Round by round with a minibinder against a ricin B lectin domain protein

The target is a Ricin B lectin domain-containing protein from Malacalcyonacea (possibly just one domain of it).

Target sequence: MALQTPPGCFFVQNRFNGHVLQIESETSNVSLRPKSDNASGDQLWYKDGNFIKSKHNNLALTMNPGMAVTGAKLYVACCQWSPYQKWITKQKCRIANHMEQCLVLQTDDSSNVRVKLEHWNDDPKQLWDFVPVGKKTTSEERISLLSTTTEI
Starting binder: NRAARRLEALNRQMEEAFDRAIDAYYENGRSKKVLERKLREAAYEAREMMRKHPQFRAILLQNFRKLALEVVRHFGLSESFFNELMSIASQ

Computed backbone of the complex, before any changes:
């Protein structure tokens, strides 16, 4: 089971709303925010095996231990050999927890700021792109964002 | 240092065995029977690893216990099955 990402640093961008994963450095929580062209470290991630690590502080994207329920929250924590910090890509567009593969990353529809784990479904809120650093929002990216909004 | 790097590689090998067990569970229709079989295989592999590297036995057994407990609890496997895994690994 593989985590398939581009090399180097990337944004983790939601196809539904165009926002990207960001760490909240004061709390270590993970939220969804508009993409910043300044490419600050708190919106940048990199792959290390099956870990997705923050460029800001090298902490790993982590699911709350023992949670197999909808609404499980995400945060960053010290990288260690824990199944709660391991991720895989499904169909190149969904990000599933390796230990609980029925749970995938999804945006919270109501606020566009929250990210959570949810059961796999057909919702475009569960579709993500790994966008390399230095790649500008292009016609393809704008069209993809528009297509996600109009094609739902 | 060299000893630390060797221990790290052994722990990674142990983790990969648990990863294979988790993969097999999902690949076989979420079969707890398949998961348990693969976890027993991981325990035998850990036993052999500790026999080949007795200088790391205590640390390796501690790590095996941690991983086994996490998996057993997550998938709702029995305490008696956890004890079986520990019995295999510690031989």
């Amino acid at each position: 089971m593989a985590l398939q990402t581009p090399p180097g640093c990337f944004f983790v961008q939601n196809r539904f709303n165009g926002h990207v994963l960001q760490i909240e450095s004061e709390t270590s929580n993970v939220s969804l925010r508009p993409k910043s062209d300044n490419a600050s470290g708190d919106q940048l991630w990199y792959k290390d095996g099956n870990f997705i690590k923050s460029k800001h502080n090298n902490l790993a994207l982590t699911m709350n231990p023992g949670m197999a329920v909808t609404g499980a929250k995400l945060y960053v924590a010290c990288c260690q050999w824990s199944p709660y910090q391991k991720w895989i890509t499904k169909q190149k567009c969904r990000i599933a927890n390796h230990m609980e593969q029925c749970l995938v990353l999804q945006t919270d529809d109501s606020s566009n700021v929250r990210v959570k784990l949810e059961h796999w479904n057909d919702d475009p809120k569960q579709l993500w792109d790994f966008v390399p650093v230095g790649k500008k929002t292009t016609s393809e990216e704008r069209i993809s964002l528009l297509s996600t909004t109009t094609e739902i | 240092n060299r000893a630390a790097r060797r221990l790290e590689a052994l722990n990674r090998q142990m983790e990969e065995a648990f990863d294979r067990a988790i993969d097999a569970y999902y690949e076989n229709g979420r079969s707890k029977k398949v998961l348990e079989r693969k976890l027993r295989e991981a325990a035998y592999e850990a036993r052999e690893m500790m026999r080949k590297h007795p200088q790391f036995r205590a640390i390796l057994l501690q790590n095996f216990r941690k991983l086994a407990l996490e998996v057993v609890r997550h998938f709702g496997l029995s305490e008696s099955f956890f004890n079986e895994l520990m019995s295999i690994a510690s031989q």

Every structure and every binding outcome discussed here was computed by a structure prediction model; none of it was measured.

1. Round one puts N11D and Y26L into the starting design, which is the first baseline. Within the binding region of the binder, this pair is predicted to strongly disfavor binding to the target. Both residues sit on helix 1. In the baseline, the binder's N11 rests against the target's W81, while Y26 hydrogen-bonds to the backbone of the target's M99 and Q101 and lies against both. With the replacements, the model no longer settles on a clear placement, so there are no new contacts to compare. A likely factor is that leucine has no hydroxyl and can't replace tyrosine's hydrogen bonds, but N11D changed too, so the blame can't be divided. The baseline stays.

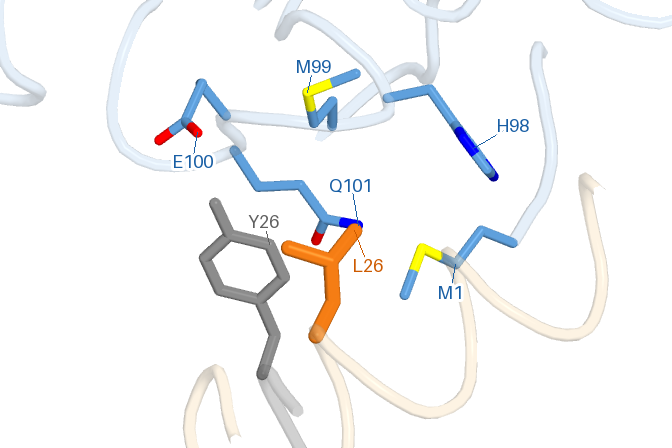
Close-up of Y26L, with the old side chain in gray, the new one in orange and the target's M1, H98, M99, E100 and Q101 in blue. In every panel, a dashed line is a polar contact in that particular model; some don't hold up in repeat predictions, and the text doesn't count them.

2. Here's my read on N11Q plus E48R: probably a gain in affinity, as modelled. Position 11 faces the target's W81 from helix 1, and glutamine keeps asparagine's amide on a longer side chain. Its contact with W81 is actually slimmer than before. Position 48, on helix 2, has no steady target contact with either residue. The visible gain is elsewhere: the binder's H74, on helix 3, now hydrogen-bonds to the backbone of the target's M99. That may contribute, but the contacts don't show which replacement matters. Both are carried forward, and this design is the new baseline.

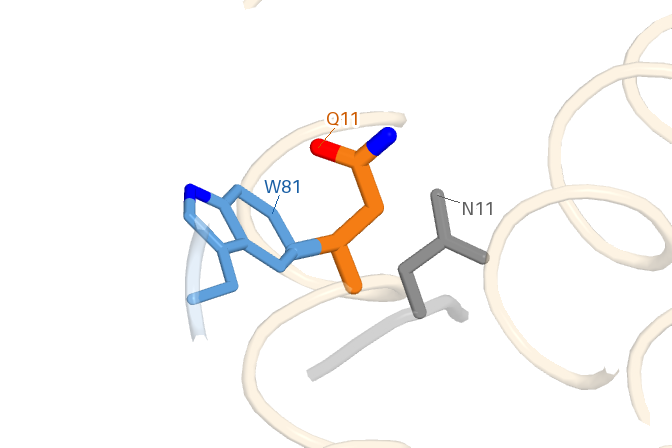
Close-up of N11Q, with the target's W81.

3. Judged against the running best, the trio R12S, E70Q and F75L is predicted to confer greatly diminished binding to the target. In the baseline, the binder's R12 (helix 1) forms a salt bridge with the target's D48. On helix 3, E70 hydrogen-bonds to the target's S82, and F75 lies against the target's M99. The altered design has no pose the model trusts, so the fate of each contact is unknown. Serine is uncharged and can't keep the salt bridge, which probably hurts, though three simultaneous changes can't be separated. None is kept.

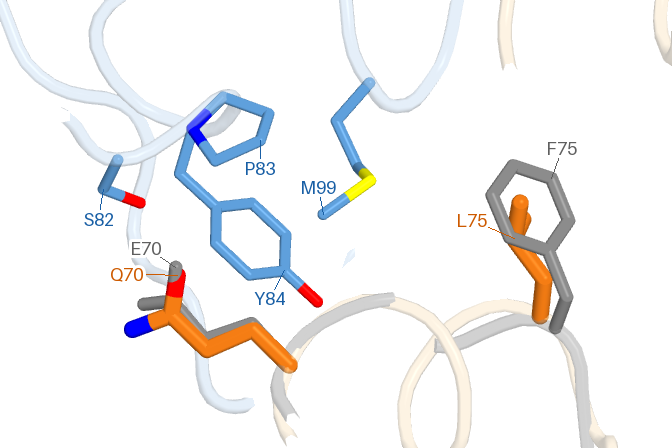
Close-up of E70Q and F75L, the variant laid onto the earlier design's pose, with the target's S82, P83, Y84 and M99.

4. With N63T and F81D, binding comes out weaker than for the running best, by prediction. Position 63 is on helix 3 and position 81 on helix 4, and neither touches the target steadily before or after. The differences show up at other binder residues. D23 loses a hydrogen bond to the target's Q101, and H74 loses the one to the backbone of M99. L67 shifts from the target's P83 to W81, and Y26 picks up contact with M99. The lost hydrogen bonds fit a weaker result, but how two distant replacements would cause that isn't clear from the contacts. The baseline is unchanged.

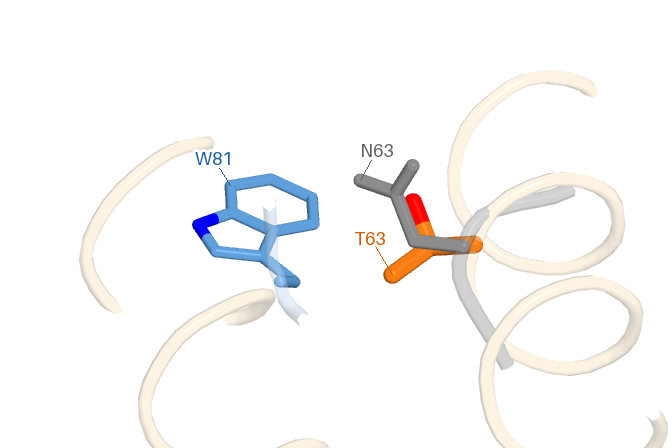
Close-up of N63T, with the target's W81.

5. Annotation for the binder: V71I, on its own, is predicted to make it bind the target no differently. Position 71 is on helix 3, where valine lightly brushes the target's P83 and M99. Isoleucine, one carbon larger, sits more firmly against M99 but no longer registers at P83. The binder's H74 also gains contact with the target's E100. Both side chains are greasy and similar in shape, which probably explains the near tie. The design isn't adopted, so V71 stays in the baseline.

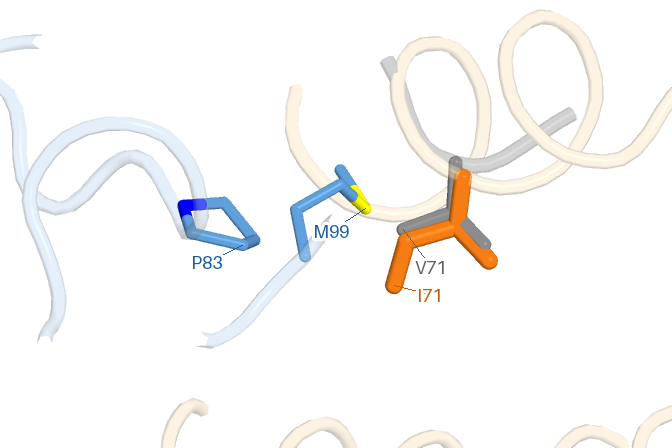
Close-up of V71I, with the target's P83 and M99.

6. Within the binding region, the combination of Q11V, E15I and H74T is predicted to disfavor binding to the target, and by a wide margin. On helix 1, the binder's Q11 lightly touches the target's W81, while E15 lies against W81 and K86 and forms a salt bridge with K86. On helix 3, H74 hydrogen-bonds to the target's Y84 and E100 and to the backbone of M99, and also rests on Y84 and M99. After the change the model offers no dependable placement. Isoleucine has no charge to pair with K86, a plausible part of the loss, but the three effects can't be told apart. The baseline holds.

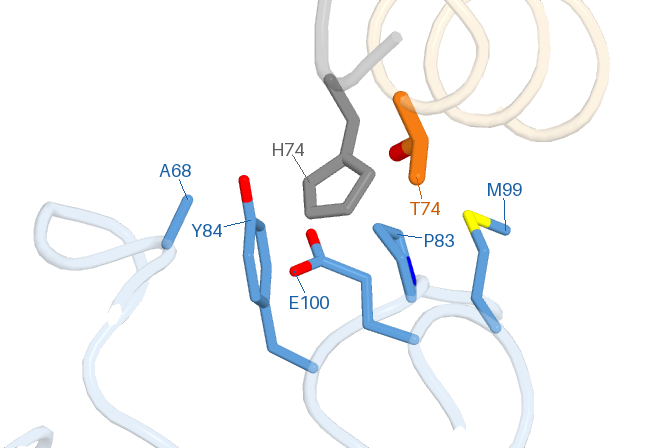
Close-up of H74T, with the target's A68, P83, Y84, M99 and E100.

7. Here's my read on N1S with N63T: probably a loss in affinity, going by the model. N1 is in the binder's leading loop and N63 is on helix 3, and neither position has a steady target contact in either version. Elsewhere, the binder's E8 gains contact with the target's W81 and E70 gains contact with S82, while H74 loses its hydrogen bond to the backbone of M99. That is a mixed picture, and it doesn't really explain the result. N63T has now appeared in two weaker designs, each time with a partner. Neither replacement is kept.

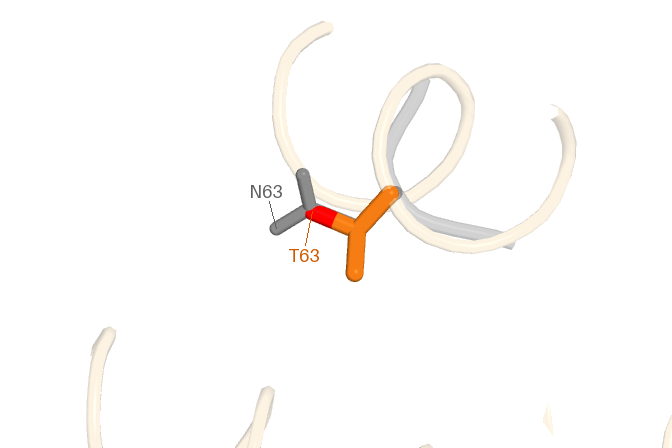
Close-up of N63T, where no target residue is close enough to be drawn.

8. Judged against the running best, A58P, L67V and V71I together are expected to confer improved binding to the target. All three positions are on helix 3. Position 58 doesn't touch the target. V67 keeps L67's contact with the target's P83, and I71 brushes P83 and M99 just as V71 did. Elsewhere, the binder's E8 and E15 gain contact with the target's W81 and F51 respectively, but E8 also sits near D48, which carries the same charge. D23 loses its hydrogen bond to Q101, and H74 loses its bond to the backbone of M99. The contacts don't settle why this is better. V71I alone made no real difference, so the gain may need A58P, L67V or the combination. All three go into the new baseline.

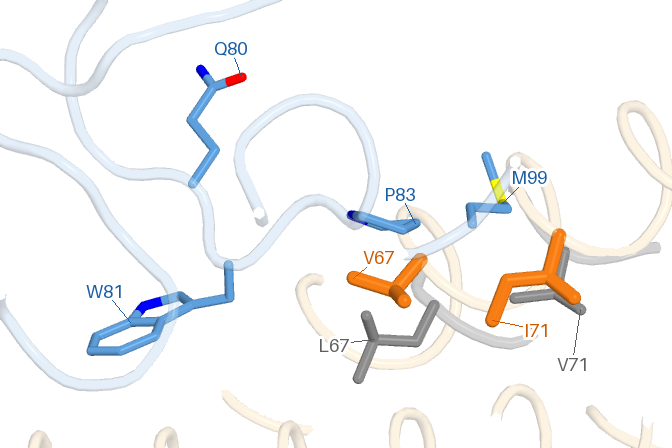
Close-up of L67V and V71I, with the target's Q80, W81, P83 and M99.

9. With D23F and E70G, binding comes out far weaker than for the running best, according to the model. The binder's D23, on helix 1, hydrogen-bonds to the target's H98 and lies against M1. E70, on helix 3, hydrogen-bonds to S82 and rests on Y84. The new design gives no reliable view of the interface. Phenylalanine's side chain can't hydrogen-bond as aspartate's does, and glycine has essentially no side chain, so both replacements probably cost polar contacts. Their shares can't be separated. The baseline stays as it was.

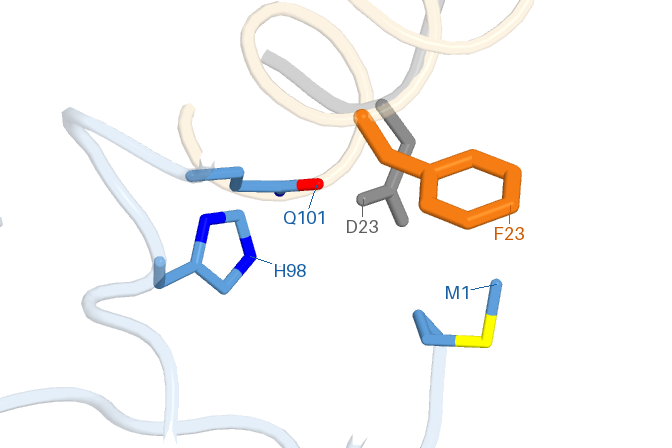
Close-up of D23F, with the target's M1, H98 and Q101.

10. Annotation for the binder: Y26M, E70G and I71V are predicted to make it bind the target much worse. Y26 starts out hydrogen-bonded to the backbone of the target's M99 and Q101 and lying against both. E70 holds S82 through a hydrogen bond and touches Y84, and I71 brushes P83 and M99. Once again the interface can't be read with any confidence after the change. Methionine is greasy enough but lacks tyrosine's hydroxyl, which may be part of the trouble. The loss still belongs to the trio, though the valine/isoleucine swap was neutral when tried alone. Nothing is carried forward.

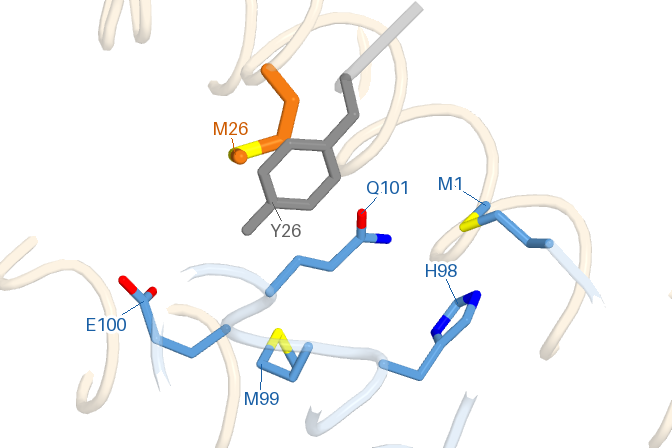
Close-up of Y26M, with the target's M1, H98, M99, E100 and Q101.

11. The single replacement M49L, outside the direct contact area on helix 2, is predicted to favor binding to the target. Neither methionine nor leucine touches the target steadily here. Elsewhere, the binder's D23 gains a hydrogen bond to the backbone of the target's M1, while E15 gives up its contacts with F51 and its packing on K86, keeping the salt bridge to K86. The extra hydrogen bond could help, but the contacts alone don't account for the gain. Because this edit was made alone, the predicted improvement does belong to it. L49 joins the baseline.

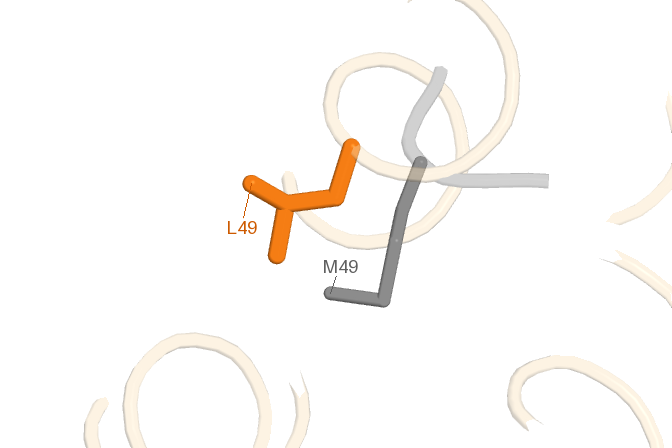
Close-up of M49L, where no target residue is close enough to be drawn.

12. Here's my read on H53N: probably no real difference in affinity, as far as the model can tell. Position 53 lies in a binder loop, away from the target, and neither histidine nor asparagine makes a steady contact. No other contact changes either, which fits the flat result. H53 stays in the baseline.

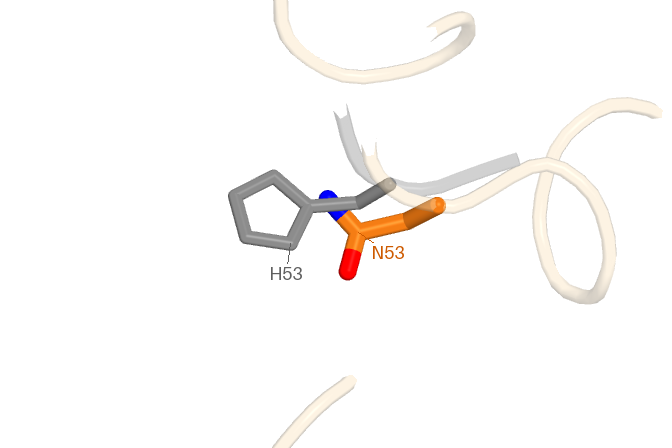
Close-up of H53N, where no target residue is close enough to be drawn.

13. Judged against the running best, E15S is predicted to confer improved binding to the target. On helix 1, the binder's E15 rests on the target's W81 and forms a salt bridge with K86. Serine, smaller and uncharged, still touches W81 and replaces the salt bridge with a hydrogen bond to K86. The binder's I22 loses its contact with M99. On paper that looks like a step down, so the contacts don't explain the gain. What they do suggest is that a full charge isn't essential here. S15 enters the baseline.

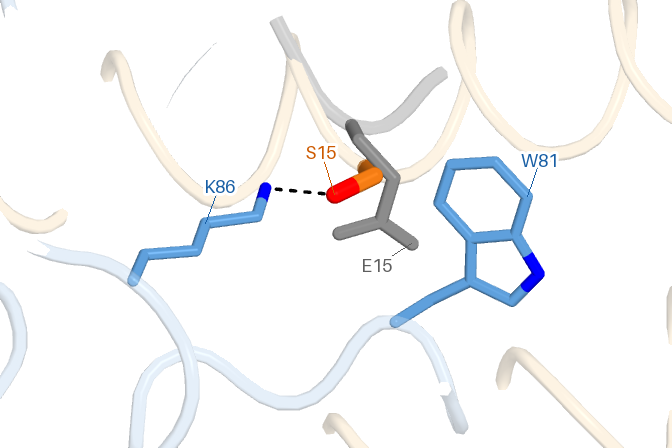
Close-up of E15S, with the target's W81 and K86.

14. With R12K, Y26L and H74F, binding comes out weaker than for the running best in the model. K12 keeps contact with the target's W81 but loses R12's salt bridge with D48. L26 still touches Q101 but loses Y26's hydrogen bonds to the backbone of M99 and Q101. F74 lies against A68, M99 and E100, without H74's hydrogen bonds to Y84 and E100. The binder's I22 regains M99, but I22, V67 and I71 all lose contact with P83. The likely reason is polar contacts lost without replacement, though no single edit can be blamed. The baseline stands.

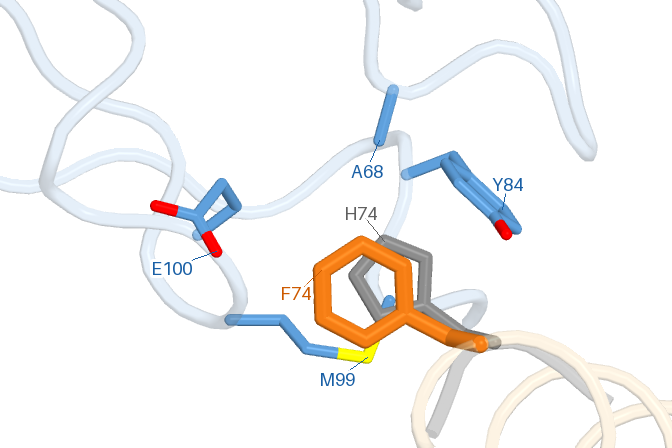
Close-up of H74F, with the target's A68, Y84, M99 and E100.

15. Annotation for the binder: E8A and I22V are predicted to make it bind the target worse. Both positions are on helix 1. E8 lies against the target's W81, despite sitting near the like-charged D48; A8 removes that clash of charges but only grazes W81. I22 touches P83 and H98, while the shorter V22 keeps only H98. Lost contact area from two smaller side chains is the probable cause, with the split between them unknown. Neither is kept.

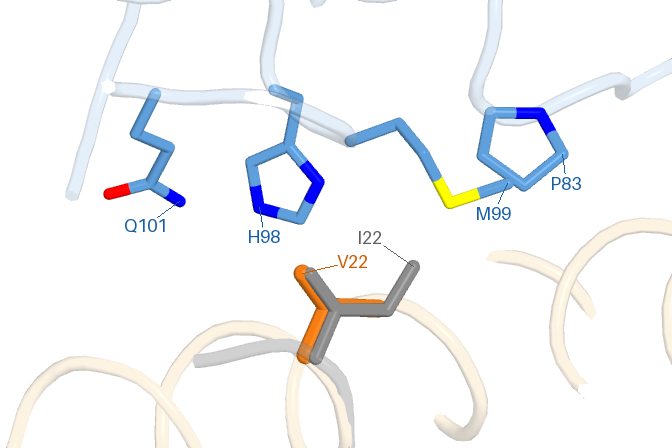
Close-up of I22V, with the target's P83, H98, M99 and Q101.

16. Within the binding region, S15L with E70Y is predicted to disfavor binding to the target heavily. L15 still rests on the target's W81 but loses S15's hydrogen bond to K86. Y70 touches P83 and Y84 but loses E70's hydrogen bond to S82. Elsewhere, the binder's Q11 loses its hydrogen bond to W81, I22 trades P83 for M99, I71 loses P83, and R12 ends up near the target's like-charged K53. Swapping polar contacts for greasy ones probably hurts here, but the two edits came together. The baseline is unchanged.

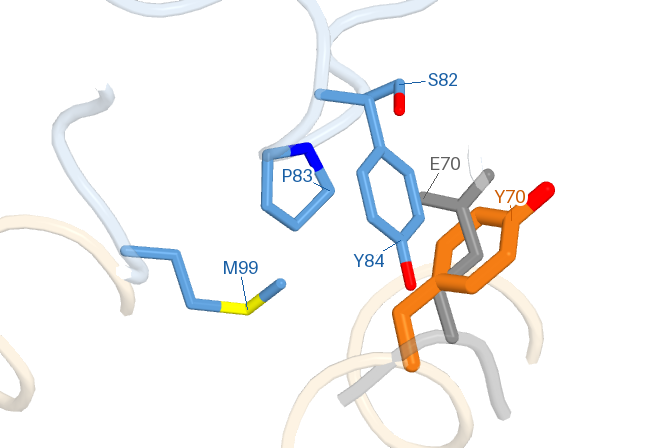
Close-up of E70Y, with the target's S82, P83, Y84 and M99.

The best design is therefore the one from round 13. It carries N11Q, E15S, E48R, M49L, A58P, L67V and V71I, and is predicted to bind far better than the starting design.

Final binder: NRAARRLEALQRQMSEAFDRAIDAYYENGRSKKVLERKLREAAYEARRLMRKHPQFRPILLQNFRKVALEIVRHFGLSESFFNELMSIASQ

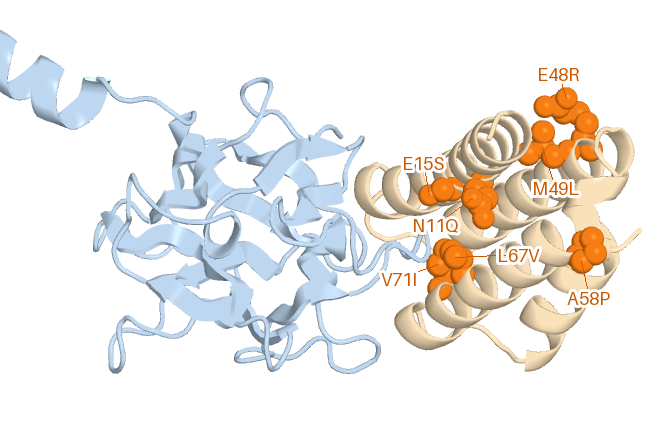
The whole final complex, with the target in pale blue, the binder in pale orange and the side chains that differ from the start as orange spheres.

So what does this target want from a binder? The predictions favor two helices that combine greasy contact with well-placed polar groups. On helix 1, E8, Q11, R12 and S15 gather around the target's W81. R12 also pairs with D48, and neither serine nor lysine kept that salt bridge in a readable pose. Position 15 favors a small polar residue: serine beat glutamate in a clean test, while isoleucine and leucine appeared only in much weaker combinations. Further along, D19 pairs with K86, D23 bonds to H98, and I22 covers P83 and H98.

Y26 looks worth keeping for its hydrogen bonds to the backbone of M99 and Q101, since every design with leucine or methionine there came out weaker, always alongside other changes. On helix 3, E70 reaches S82 and H74 reaches Y84 and E100. No replacement tried at either position appeared in a better design, though none was tested alone. Positions 67 and 71 need modest greasy side chains against P83 and M99, and valine or isoleucine serves about equally at 71.

The predictions advise against trading these polar side chains for greasy ones, or trimming the side chains that cover W81 and P83. They also show that residues away from the interface can matter: M49L helped by itself, H53N did nothing, and N63T appeared only in weaker pairs. Contacts alone won't predict every outcome, so changes like these are best tested one at a time.